Engineer: This site on a Bacteroidota GIY-YIG nuclease family protein mixes greasy and charged side chains across helix, strand and loop. How does a nanobody match that chemistry?

The target: MGGFFMAEYVYILQSEKTGGYYIGQTDDIEKRLMQHNSIDNVEYTKRDQPWALIKTFQCACRLQARRIERHIKNMKNRKYIEDILKHSEIFEKLKIKYPCI

The starting nanobody, numbered sequentially rather than by antibody convention: EVQLVESGGGVVQPGGSLRLSCAASGFTLSSYLMYWYRQAAGIERELIASILSSGDTFYADSVKGRFTISRDNSENTMYLQMNSLRAEDTGLYYCVKSSIVVDPSGNGTGTQHWGQGTLVTVSS

Analyst: All structures and binding effects here are predicted, not measured. Each round is compared with the baseline, the best design so far.

Engineer: Binder Asp56, in CDR2, has no steady contact. Is p.Asp56Tyr a downgrade?

Analyst: Yes, a predicted downgrade. Tyrosine finds no steady partner either, so contacts don't explain it.

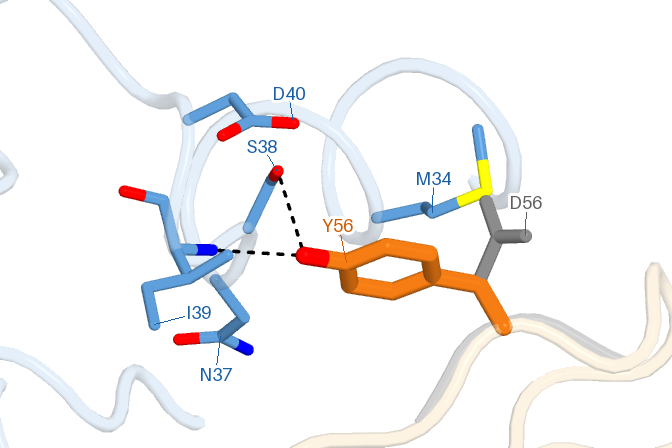
Substitution p.Asp56Tyr (old side chain gray, new orange) with target Met34 and Asn37 to Asp40 (blue), the old binder overlaid on the new pose. Dashes in these pictures mark polar contacts in a single prediction; the text counts only contacts that most of the models share.

Engineer: In CDR3, Gly108 hydrogen-bonds backbone to backbone with target Thr56. If built, would p.Gly108Thr beat the baseline?

Analyst: Probably not; it falls far short, with no reliable pose. Pairing with this strand may need glycine's compactness or flexibility.

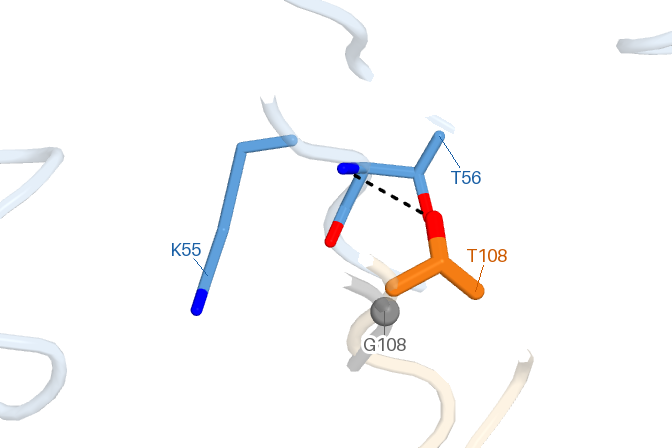
Substitution p.Gly108Thr with target Lys55 and Thr56.

Engineer: Binder Asp56 lacks a partner, Ser105 grazes target Gln58, and Asn107 rests against target Phe57 while hydrogen-bonding to Gln58's backbone. Would p.Asp56Ser/p.Ser105Gly/p.Asn107Tyr make the binder better?

Analyst: Probably not; it looks far worse. No convincing pose emerges. Losing asparagine's bond could be responsible, but the substitutions aren't separated.

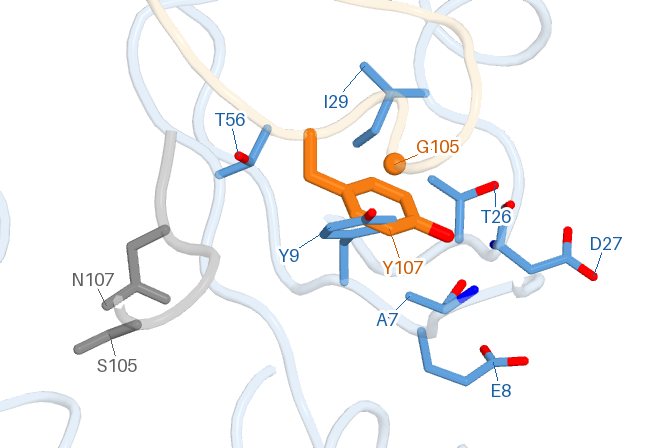
Substitutions p.Ser105Gly/p.Asn107Tyr, overlaid on the earlier pose, with target Tyr9, Ile29 and Thr56.

Engineer: CDR2's Phe58 leans on target Met34. Does p.Phe58Asp improve recognition?

Analyst: Yes, predicted recognition improves, making this the baseline. Aspartate keeps the Met34 contact and hydrogen-bonds to target Ser38, suggesting that a polar group suits this loop.

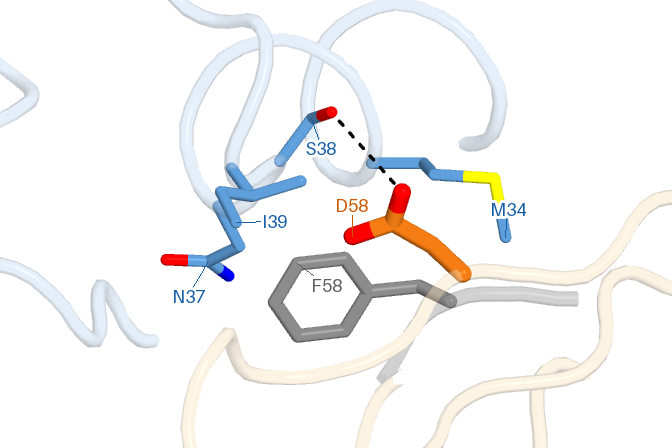
Substitution p.Phe58Asp with target Met34, Asn37, Ser38 and Ile39.

Engineer: CDR2's Ser50 just brushes target Met34. Should p.Ser50Asp count as a downgrade?

Analyst: Yes, a large predicted one, without a dependable pose. Burying a charge beside greasy methionine is probably costly.

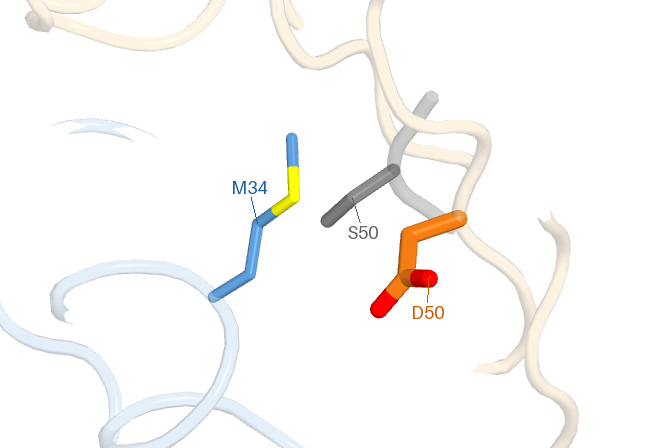
Substitution p.Ser50Asp with target Met34.

Engineer: Binder Thr57 also skims target Met34. Would a p.Thr57Phe variant outperform the baseline?

Analyst: Probably not; they'd be about even, so threonine stays. The ring only skims Met34 too, apparently adding little useful surface.

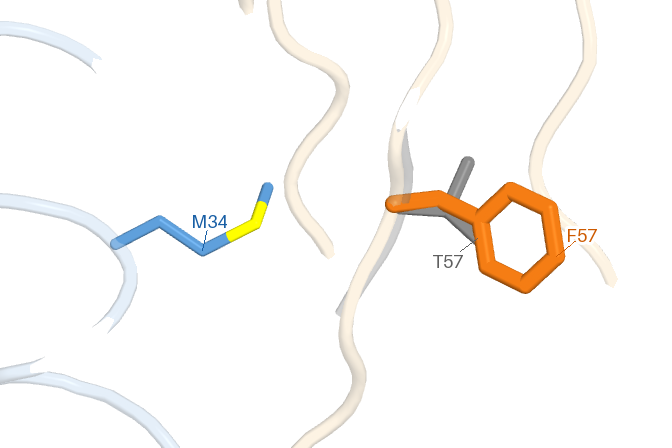
Substitution p.Thr57Phe with target Met34.

Engineer: Binder Asn107 engages target Phe57 and Gln58. Would p.Asn107Ser make a better binder?

Analyst: Probably not; it looks much worse. Serine merely grazes target Thr56, and the pose shifts. Framework Tyr37 leaves target Glu16 for Pro50, which binder Leu47 releases, while binder Glu44 and Glu46 reach target Lys17 and Ile39, respectively. Serine seems unable to replace the amide as an anchor.

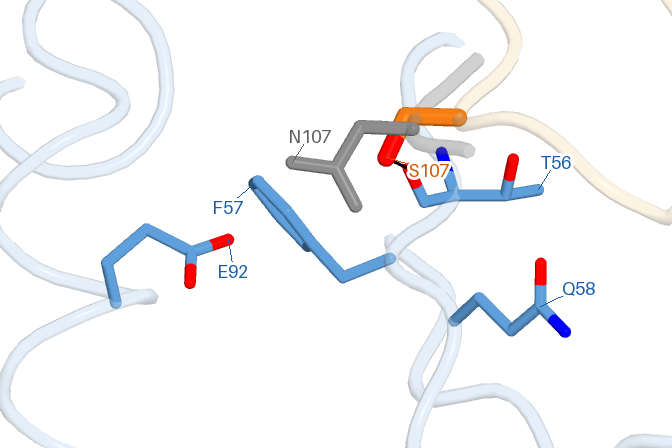
Substitution p.Asn107Ser with target Thr56, Phe57, Gln58 and Glu92.

Engineer: Binder Leu52 lies against target Glu30 and Met34, Gly106 brushes target Tyr9 and Gln58, and Asn107 holds target Phe57 and Gln58. Does p.Leu52Gly/p.Gly106Tyr/p.Asn107Arg improve recognition?

Analyst: No, modelled recognition worsens sharply, leaving no trustworthy pose. Replacing Asn107 may suffice, though the other substitutions could contribute.

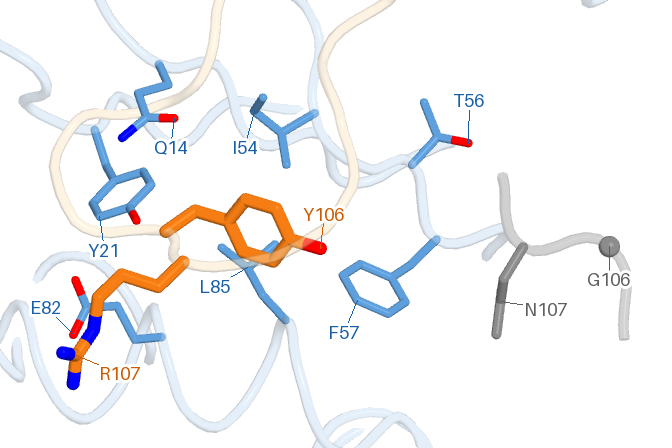
Substitutions p.Gly106Tyr/p.Asn107Arg, overlaid on the earlier pose, with target Ile54, Thr56 and Phe57.

Engineer: Binder Ser54 lightly touches target Glu30, and Asn107 bonds to target Gln58. Is p.Ser54Asn/p.Asn107Asp a step down?

Analyst: Yes, a steep one in the predictions. Neither new residue holds a steady contact, and the pose shifts, with the same framework exchanges as for p.Asn107Ser. Aspartate has asparagine's shape but is charged and lacks its side-chain hydrogen-bond donor, a plausible cause.

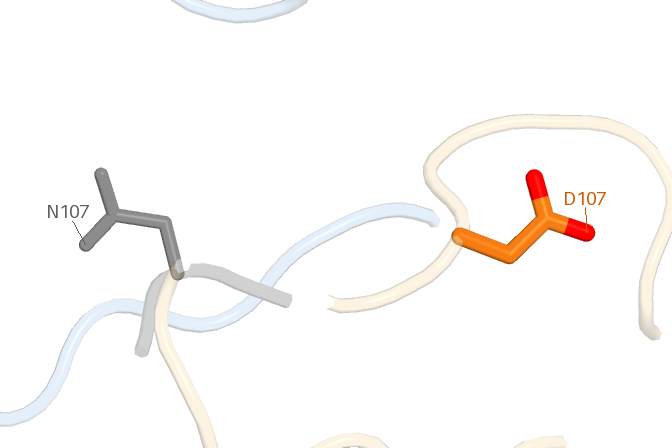
Substitution p.Asn107Asp, the old binder overlaid on the new pose, with no target residue near enough to draw.

Engineer: CDR3's Gly110 pairs its backbone with that of target Ile54. If made, would p.Gly110Phe beat the baseline?

Analyst: Probably not; it trails badly, with no credible pose. A bulky ring likely keeps the backbones apart.

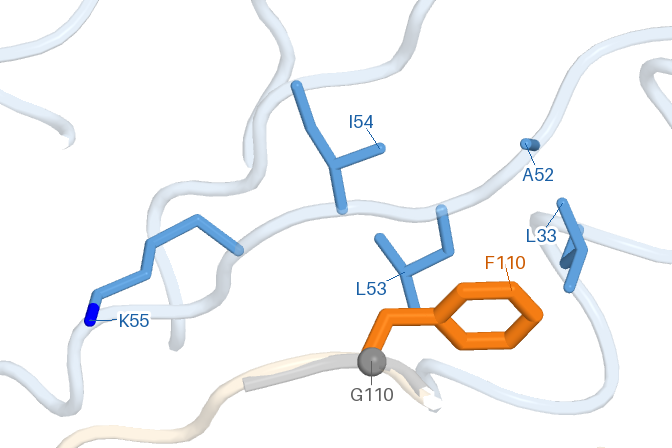
Substitution p.Gly110Phe with target Leu33 and Ala52 to Lys55.

Engineer: Binder Ser50 grazes target Met34, and Ser53 hydrogen-bonds to target Glu30 through backbone and side chain. Would p.Ser50Leu/p.Ser53Arg help?

Analyst: Probably not; it looks worse. Leucine settles against Met34, and arginine keeps the backbone bond and forms a salt bridge with Glu30, but binder Leu33 loses its backbone bond to Glu30. The added bulk may disturb the fit against the helix.

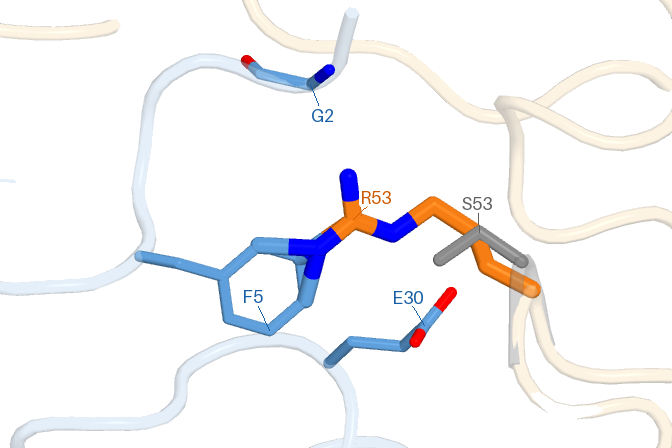
Substitution p.Ser53Arg with target Gly2, Phe5 and Glu30.

Engineer: Binder Leu52 contacts target Glu30 and Met34. In CDR3, Ile100 contacts target Ile29 and Leu53, while Thr111 has no steady partner. Does p.Leu52Ser/p.Ile100Leu/p.Thr111Tyr confer better recognition?

Analyst: Yes, computed recognition improves, and all three join the baseline. Ser52 keeps both contacts, Leu100 meets target Thr56, and Tyr111 brushes target Leu53, though binder Asp58 leaves Met34. Leucine may fit the strand better, but no single substitution can be credited.

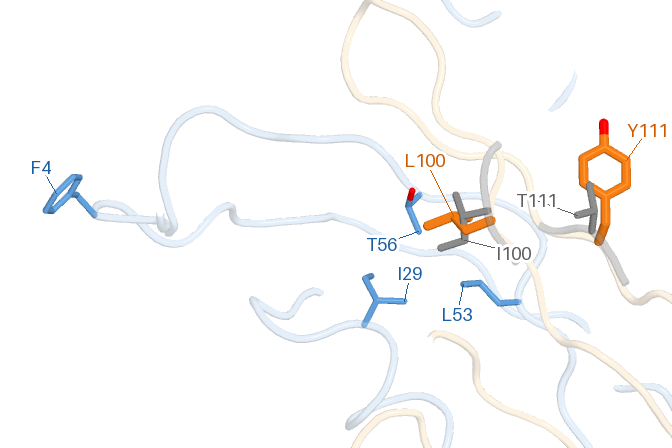
Substitutions p.Ile100Leu/p.Thr111Tyr with target Phe4, Ile29, Leu53 and Thr56.

Engineer: Binder Ser50 has only glancing contact with target Met34. Is p.Ser50Gly a downgrade?

Analyst: No, essentially a lateral move by prediction, so serine stays. Glycine still grazes Met34, while target Asn37 gains a hydrogen bond from binder Tyr35 and loses contact with binder Leu47. Serine's hydroxyl seems dispensable.

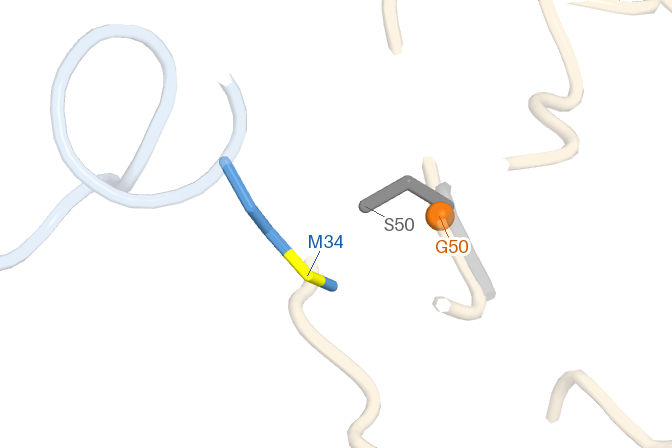
Substitution p.Ser50Gly with target Met34.

Engineer: Binder Ser53 hydrogen-bonds to target Glu30, and CDR3's Gln112 to target Glu16. Once built, would p.Ser53Lys/p.Gln112Lys outdo the baseline?

Analyst: Most likely, yes, and both carry forward. Lys112 forms a salt bridge with Glu16. Lys53 lies along Glu30, keeping its backbone bond, although binder Leu33 loses its own. Positive charge plausibly complements these glutamates, but each lysine's share is unknown.

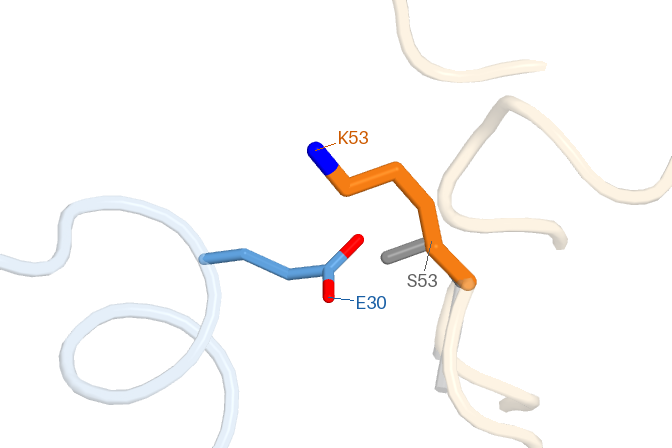
Substitution p.Ser53Lys with target Glu30.

Engineer: CDR1's Leu33 nestles against target Glu30, Leu33 and Met34, and binder Thr109 hydrogen-bonds to target Lys55. Would p.Leu33His/p.Thr109Trp improve the binder?

Analyst: Probably not; it looks far worse. Histidine hydrogen-bonds to Glu30 but loses target Leu33, and tryptophan rests on Lys55 without bonding. Those losses apparently outweigh gains elsewhere, including a salt bridge from binder Lys53 to Glu30.

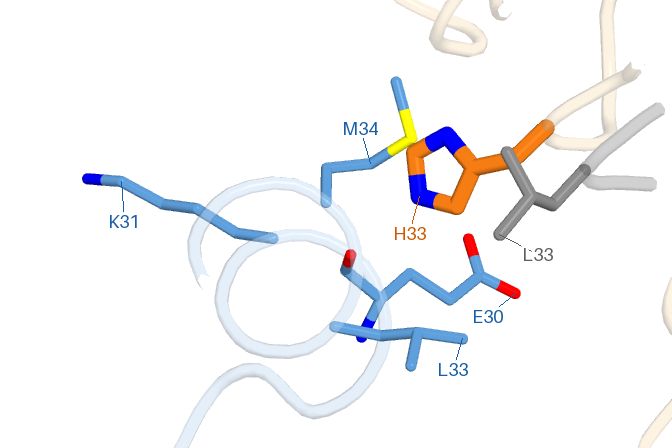
Substitution p.Leu33His with target Glu30, Lys31, Leu33 and Met34.

Engineer: Binder Leu33 covers that same helical patch, and Ser105 skims target Gln58. Does p.Leu33His/p.Ser105Tyr enhance recognition?

Analyst: No, predicted recognition worsens greatly. Tyrosine only skims Gln58, histidine again loses target Leu33, and binder Lys53 trades its backbone bond to Glu30 for a salt bridge. Lost hydrophobic contact is the common suspect, though histidine never appears alone.

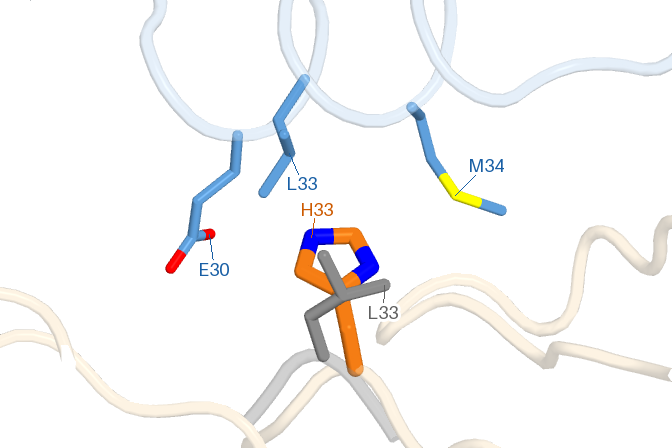
Substitution p.Leu33His with target Glu30, Leu33 and Met34.

Engineer: Which design ranks highest overall?

Analyst: The one carrying p.Leu52Ser/p.Ser53Lys/p.Phe58Asp/p.Ile100Leu/p.Thr111Tyr/p.Gln112Lys, predicted to bind far better than the start, with a confidently modelled interface.

Its sequence: EVQLVESGGGVVQPGGSLRLSCAASGFTLSSYLMYWYRQAAGIERELIASISKSGDTDYADSVKGRFTISRDNSENTMYLQMNSLRAEDTGLYYCVKSSLVVDPSGNGTGYKHWGQGTLVTVSS

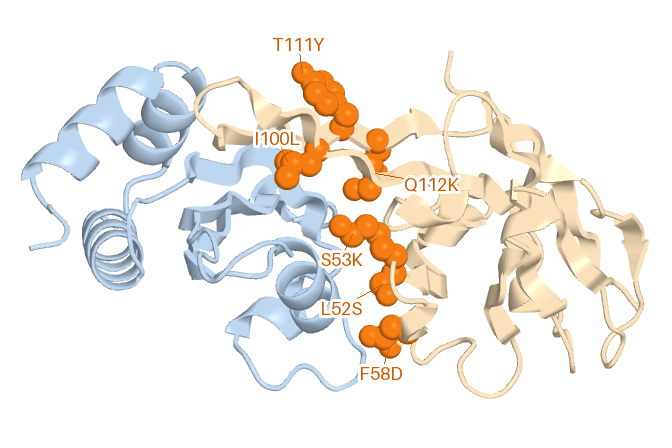
The final complex, target pale blue and binder pale orange, with side chains that differ from the start as orange spheres.

Engineer: What does this target want from a binder?

Analyst: The predictions favor a CDR3 running along target Ile54 to Gln58, with Asn107's amide, glycines at 108 and 110, and probably Thr109's hydroxyl and an aliphatic residue at 100. Against the helix, they favor hydrophobic binder Leu33 and a small, neutral residue at 50. Around the edges, they favor binder Asp58 beside target Ser38 and, as a pair, Lys53 and Lys112 facing target Glu30 and Glu16. They disfavor replacing binder Asn107, enlarging either strand-pairing glycine, aspartate at 50, tyrosine at 56 and, less certainly, histidine at 33.